Substitutions in a nanobody modelled against a gliding motility-associated protein

The target was a gliding motility-associated C-terminal domain-containing protein from Flavobacteriaceae.

Target sequence: MGCIIQRGISPNNDGENDSFDLSAYDVRRLVIFNRYGTEVYSRNNYVNEWFGQDSSGNELTDATYFYVITTNDGKEITGWIYVNR

Starting nanobody (VHH), numbered sequentially along the chain: QVQLQESGGGLVQAGGSLRLSCAASGRAFRRLEAGWFRQAPGKEREFVAAISWSDGSTYDADSVKGRFAISRDNAKNTVYLQMNSLKPEDTAVYYCAAIILDLLGDPDNIRWYWGQGTQVTVSS

Structure prediction before any mutation:
């Protein structure tokens, strides 16, 4: 489990790449932004439960999203991830 | 507190190039991500390019891929957008943006901070 974070998820309920897996990190907070800069999802103490939905539970469109991860040991990690159903 | 200042916009003919700059200033902050967004008249503001401060990786929107390049100069706290092969469709106000951790504020207040914008006009 190196330092590699997924570049995509495919949440089509097939058991593969369905969620954003951050189990290698002790995540304090995850925030997801869409391509307009709008927050669409956030979670404190994230436990691999983002399947490409917004905070209301509605499916997000297939697109690239931006993430910010903060960890309990004081790291900040940013990047982007594709949602492709 | 933290201020983002764009420069380098202007009028250019199609096929030309411009380089936008964005300097960040302020106290007690860390930049987590920087990027450029743009807004054409009558449209929503849209993502153009971003660079991650954690590993320096970049991402470009499909509409500008191969033509625009984002880069950074950590010593100057400055982010650049090199725009080549400009098209009339690139005409927009370009906004510098950053996700900033304010070290004096709430560490969970993670959001994009925005500059005031610089006009880029590409004539045919």

All structures were modelled, and each gain or loss in binding is a prediction drawn from them, not a measurement.

1. The first variant carried I51->F in CDR2 of the binder, where I51 had no stable contact with the target. Predicted binding was essentially unchanged, and the substitution was not kept. F51 also made no stable contact, which probably explains the tolerance, although binder S54 now rested against target I77.

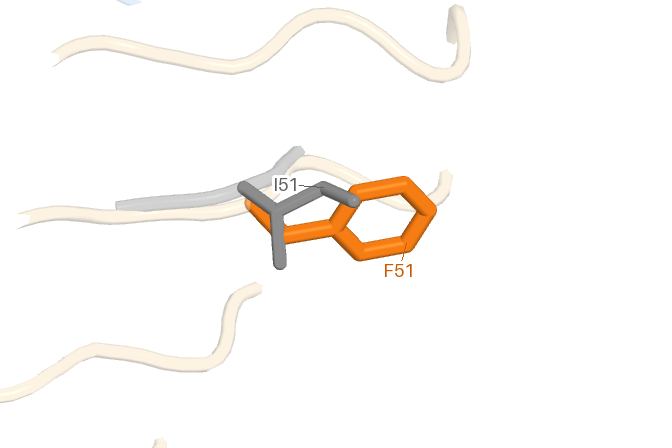
I51->F, with the old side chain in gray and the new in orange; target residues, blue in the close-ups, are too distant to appear here. Dashes in these pictures mark polar contacts in a single prediction; the text follows the consensus of the predictions, so the two can differ.

2. W53->Q, D108->W and W112->F were made together. Binder W53 had grazed target T78, D108 had formed a salt bridge with target R28 and a backbone hydrogen bond to R29, and W112 had lain against target F33 and G37. The result was a large predicted loss. No reliable binding mode emerged, so contacts could not show which substitution was responsible.

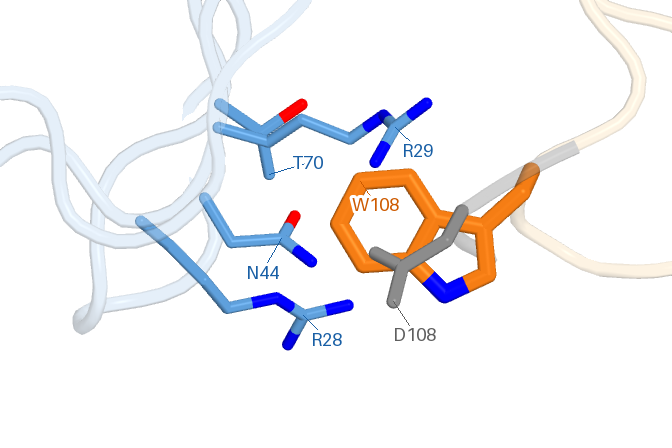
D108->W beside target R28, R29, N44 and T70.

3. This variant combined A28->S, R31->I and S52->N. Of the original residues, only S52 had consistently engaged the target, through hydrogen bonds to T78, including its backbone. A predicted loss followed, and the binder's placement became uncertain. Position 52 was the likeliest cause, since a longer side chain may fit poorly so near the target strand.

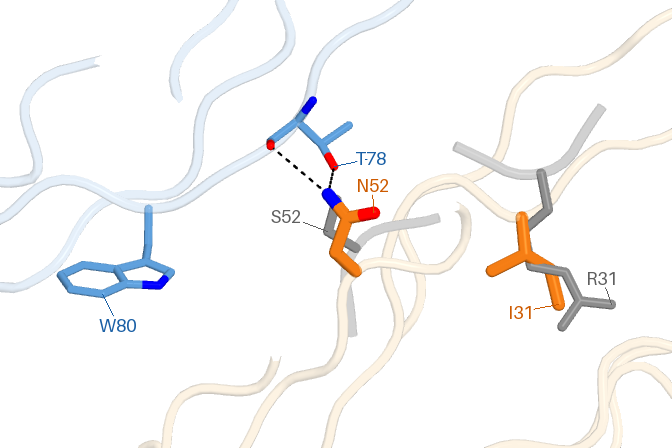
S52->N and R31->I, with target T78 and W80.

4. Next came L32->G, S52->G and I110->L. Binder L32 had contacted target E76 and, like S52, hydrogen-bonded to target T78, while I110 had packed against target V31, F33 and V68. The variant showed a large predicted loss and could not be placed reliably. The glycines may have removed contacts and loosened CDR1 and CDR2, though their effects were not separated from that of L110.

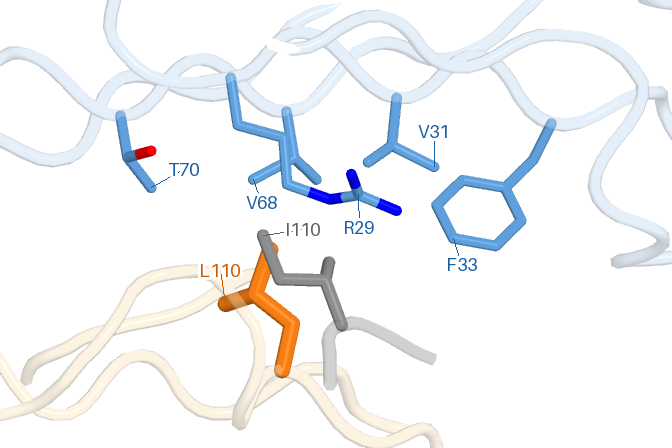
I110->L laid onto the earlier design's pose, with target R29, V31, F33, V68 and T70.

5. E33->A, D106->P and W112->D were introduced together. Binder E33 had touched target T78, W112 had covered target F33 and G37, and D106 had no regular partner. The predicted loss was large, with no dependable model of the complex. A carboxylate would be expected to suit target F33 poorly, but the other substitutions may also have contributed.

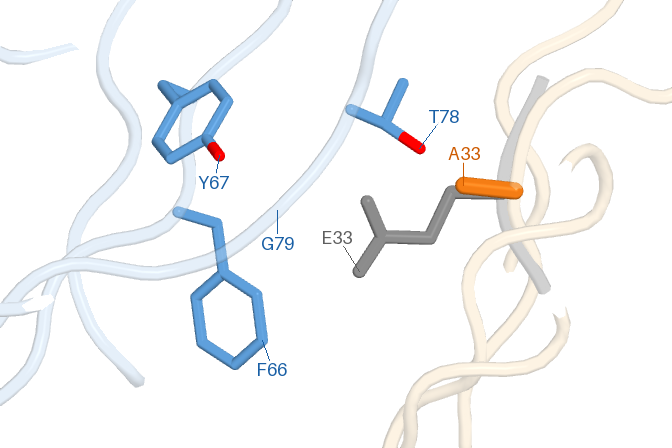
E33->A laid onto the earlier design's pose, with target F66, Y67, T78 and G79.

6. R30->Y, S57->L and I99->N altered all three CDRs. Binder R30 had formed a salt bridge with target E76, S57 had rested on target W80, and I99 had packed against target F33 and V68. This brought a large predicted loss and left the new contacts unresolved. Removing the charge pair and placing an amide on a nonpolar patch were both plausible causes.

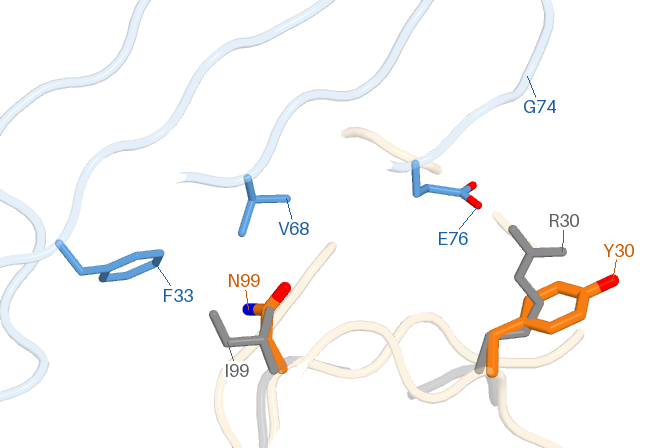
I99->N and R30->Y laid onto the earlier design's pose, with target F33, V68, G74 and E76.

7. S57->L was then combined with I99->L and R111->G. Binder S57 had met target W80, I99 had met target F33 and V68, and R111 had only brushed target F33. A large loss was predicted. Without a trustworthy pose, altered packing could not be distinguished from added flexibility in CDR3.

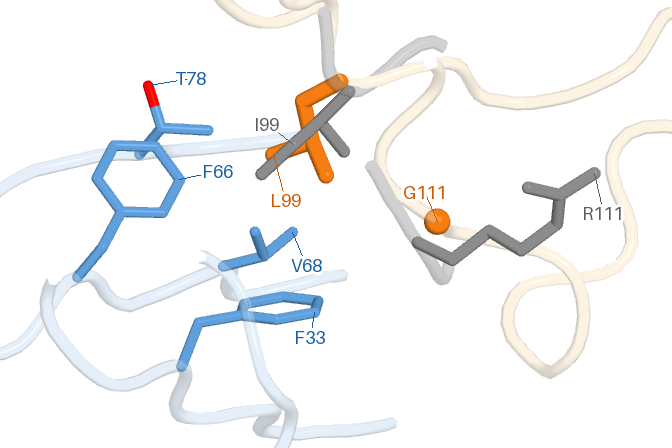
I99->L and R111->G, with target F33, F66, V68 and T78.

8. I99->L was tested alone, changing the residue that lay on target F33 and V68. It gave a predicted loss, so the starting nanobody remained the best design so far. The binding mode was again uncertain. Because leucine matches isoleucine in size and hydrophobicity, side-chain shape probably mattered here. The loss was smaller than in variant 7, suggesting that S57->L, R111->G or both had added to that one.

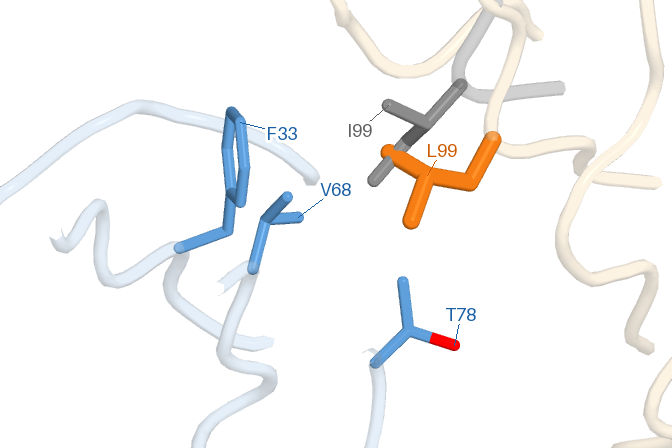
I99->L beside target F33, V68 and T78.

9. This variant carried E33->I, L101->R and D108->N. Binder E33 had touched target T78, L101 had scarcely reached target E76, and D108 had paired with target R28 and contacted R29. A predicted gain made it the best design so far, and all three substitutions were carried forward. I33 packed against target T78 and G79. R101 formed a salt bridge with target E76 and a hydrogen bond to T70, despite approaching the like charge of target R28. N108 retained only the packing on target R29. Elsewhere, binder L32 gained packing on target V68 and T78, while binder F37 shifted from target Y36 and G37 to R35. Better nonpolar coverage of the strand and the new charge pair could each explain the gain.

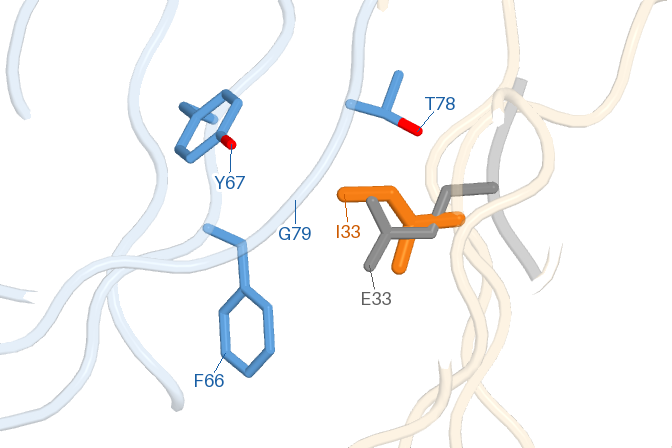
E33->I beside target F66, Y67, T78 and G79.

10. S52->L, S54->H and Y59->F were made in CDR2. Both serines had hydrogen-bonded to target T78, and Y59 had hydrogen-bonded to target T64 while packing against it and W80. The outcome was a predicted loss. L52 lay against target T78, G79 and W80, and F59 against target T64, F66 and W80, but H54 hardly reached T78. Binder positions 32, 52 and 54 all lost their hydrogen bonds to that threonine, a cost the added packing apparently did not repay.

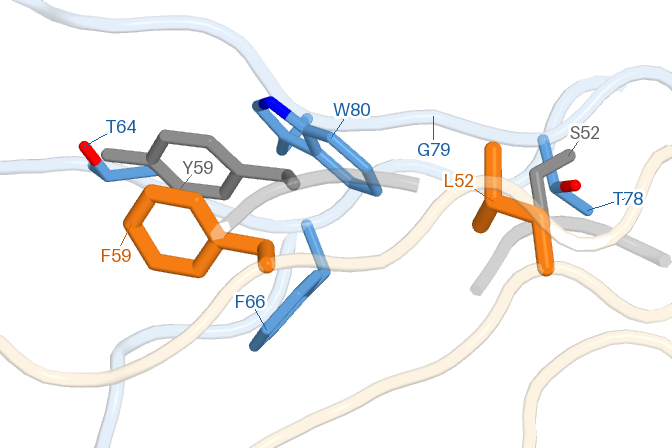
S52->L and Y59->F, with target T64, F66, T78, G79 and W80.

11. Y59->M replaced the tyrosine that hydrogen-bonded to target T64 and leaned on W80. This single substitution produced a predicted gain and was retained in the best design so far. M59 gave up the hydrogen bond but contacted target T64, F66 and W80, and binder S54 gained a backbone hydrogen bond to target T78. A flexible, nonpolar side chain probably fitted this aromatic surface better than the rigid phenol.

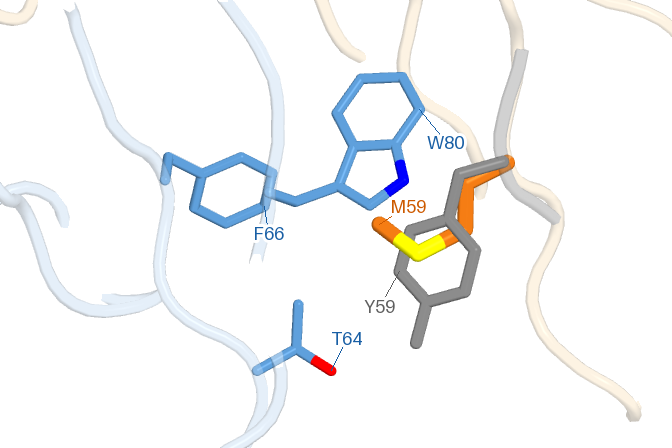
Y59->M beside target T64, F66 and W80.

12. S52->G, S57->D and I99->T were tried together. Binder S52 had hydrogen-bonded to target T78 and touched W80, S57 had skimmed target R7 and W80, and I99 had rested on target F33. There was a large predicted loss. D57 formed a salt bridge with target R7 and T99 still met target F33, but G52 made only marginal contact, and binder L32 lost its hold on target T78. Weaker anchoring to that strand was a likely cause, possibly compounded by the smaller, more polar residue at 99.

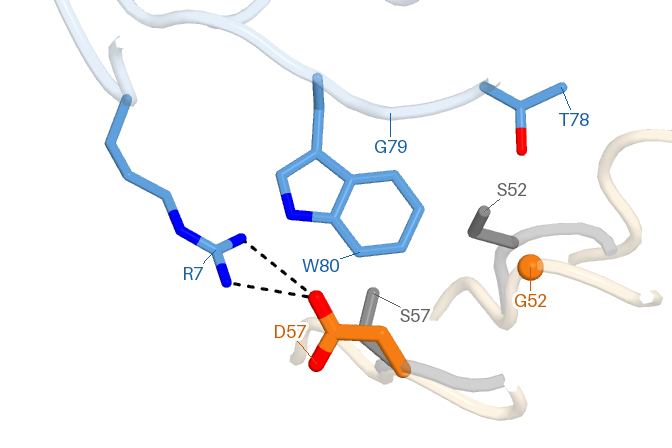
S52->G and S57->D, with target R7, T78, G79 and W80.

13. S52->N alone exchanged the serine that engaged target T78 and W80 for a larger polar residue. The variant registered a predicted loss. N52 kept the same kinds of contact, so these did not explain the result. Nearby packing shifted, with binder L32 leaving target V68 and binder A50 moving from target W80 to F66, which suggested that the extra bulk disturbed the fit.

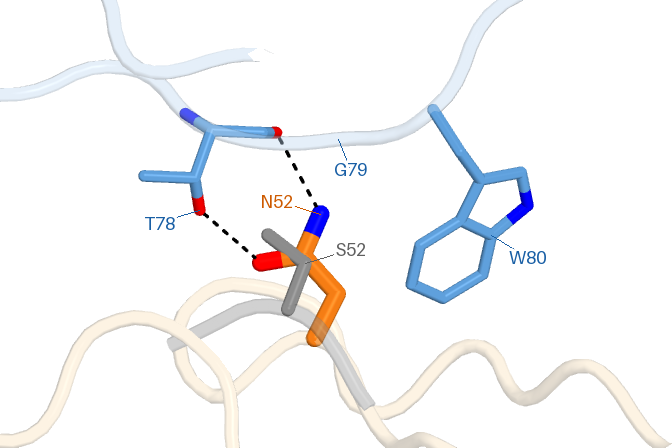
S52->N beside target T78, G79 and W80.

14. N108->D restored the starting residue where asparagine had packed against target R29. Predicted binding stayed about level, and N108 was kept. D108 regained the salt bridge with target R28, perhaps offset by the cost of desolvating the charges. The gain in variant 9 therefore probably came from E33->I, L101->R or both.

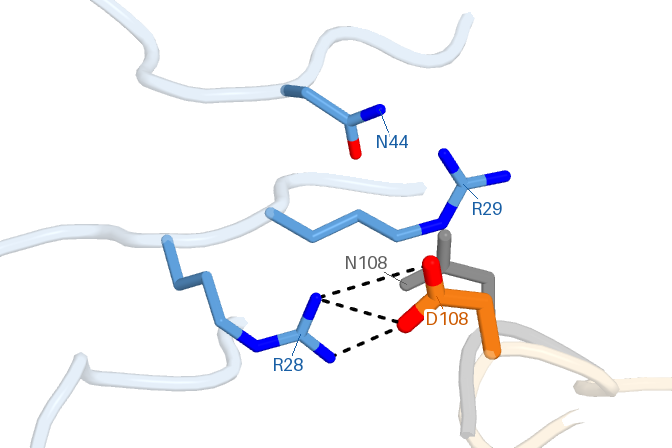
N108->D beside target R28, R29 and N44.

15. The reversions M59->Y and N108->D were combined with W112->F. Binder M59 had contacted target T64, F66 and W80, N108 had touched target R29, and W112 had spanned target F33, R35, G37 and F66. A large predicted loss resulted. Y59 and D108 recovered their polar contacts with target T64 and R28, while F112 reached only target F33 and G37. Neither Y59 nor F112 packed against target F66. Given variants 11 and 14, the reversions seemed to explain only part of the loss, implicating the smaller ring at 112.

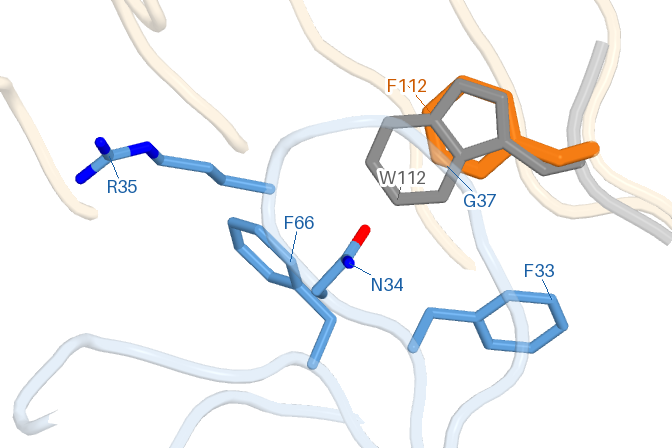
W112->F beside target F33, N34, R35, G37 and F66.

16. This variant carried R31->I, I51->F and S57->R. Binder R31 had no stable target contact, I51 had grazed target W80, and S57 had lightly touched target R7 and W80. The combination yielded a predicted gain, and all three substitutions were kept. R57 packed against target W80 despite the nearby positive charge of R7, whereas I31 and F51 added no contacts. Binder W53 gained a backbone hydrogen bond to target T78, and binder S54 now packed against the same residue. Arginine lying on the indole ring was a plausible source of the gain, but it was not tested alone.

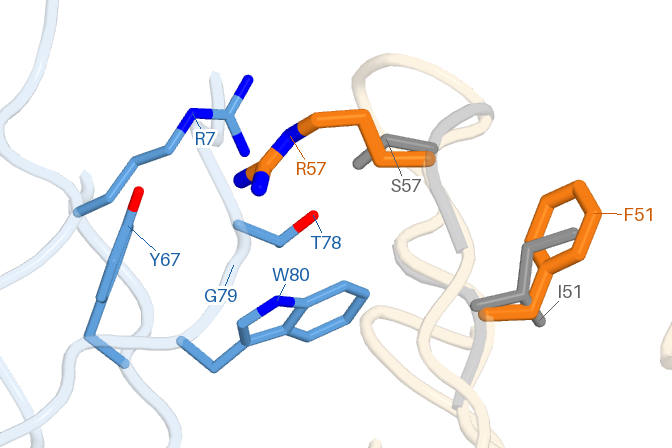
S57->R and I51->F, with target R7, Y67, T78, G79 and W80.

Variant 16 was the best design overall, with a large predicted gain over the start and a confidently modelled interface. It carried R31->I, E33->I, I51->F, S57->R, Y59->M, L101->R and D108->N.

Final sequence: QVQLQESGGGLVQAGGSLRLSCAASGRAFRILIAGWFRQAPGKEREFVAAFSWSDGRTMDADSVKGRFAISRDNAKNTVYLQMNSLKPEDTAVYYCAAIIRDLLGDPNNIRWYWGQGTQVTVSS

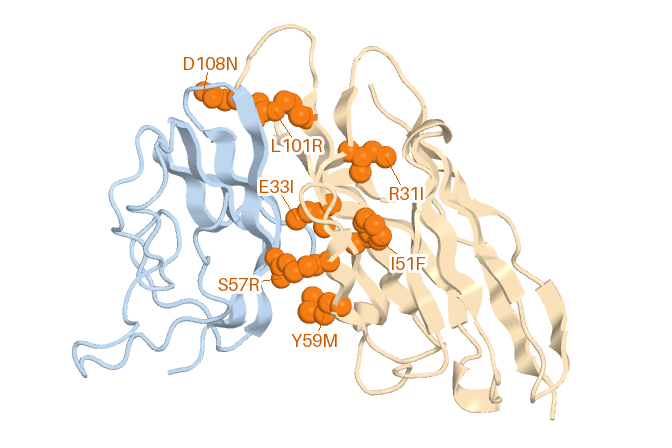
The final complex, with the target in pale blue, the binder in pale orange and side chains that differ from the start as orange spheres.

Overall, the predictions favored a binder that hydrogen-bonded to the target strand at T78 and covered the neighboring nonpolar surface. Binder S52 and S54 and the backbones of L32 and W53 supplied those bonds, and small, polar serine was preferred at 52. The favored packing residues were isoleucine at 33 against target F66, T78 and G79, methionine at 59 against target T64, F66 and W80, isoleucines at 99 and 110 around target F33, and tryptophan at 112 reaching from target F33 to F66. Binder arginines at 30 and 101 paired with target E76, and another at 57 lay on target W80, while position 108 accepted asparagine or aspartate.

Single substitutions argued against asparagine at 52, tyrosine at 59 and leucine at 99. Combined substitutions argued less directly against glycine at 32 or 52, bulky replacements for S52 and S54, polar residues at 99 and smaller residues at 112. An added salt bridge did not by itself ensure a predicted gain.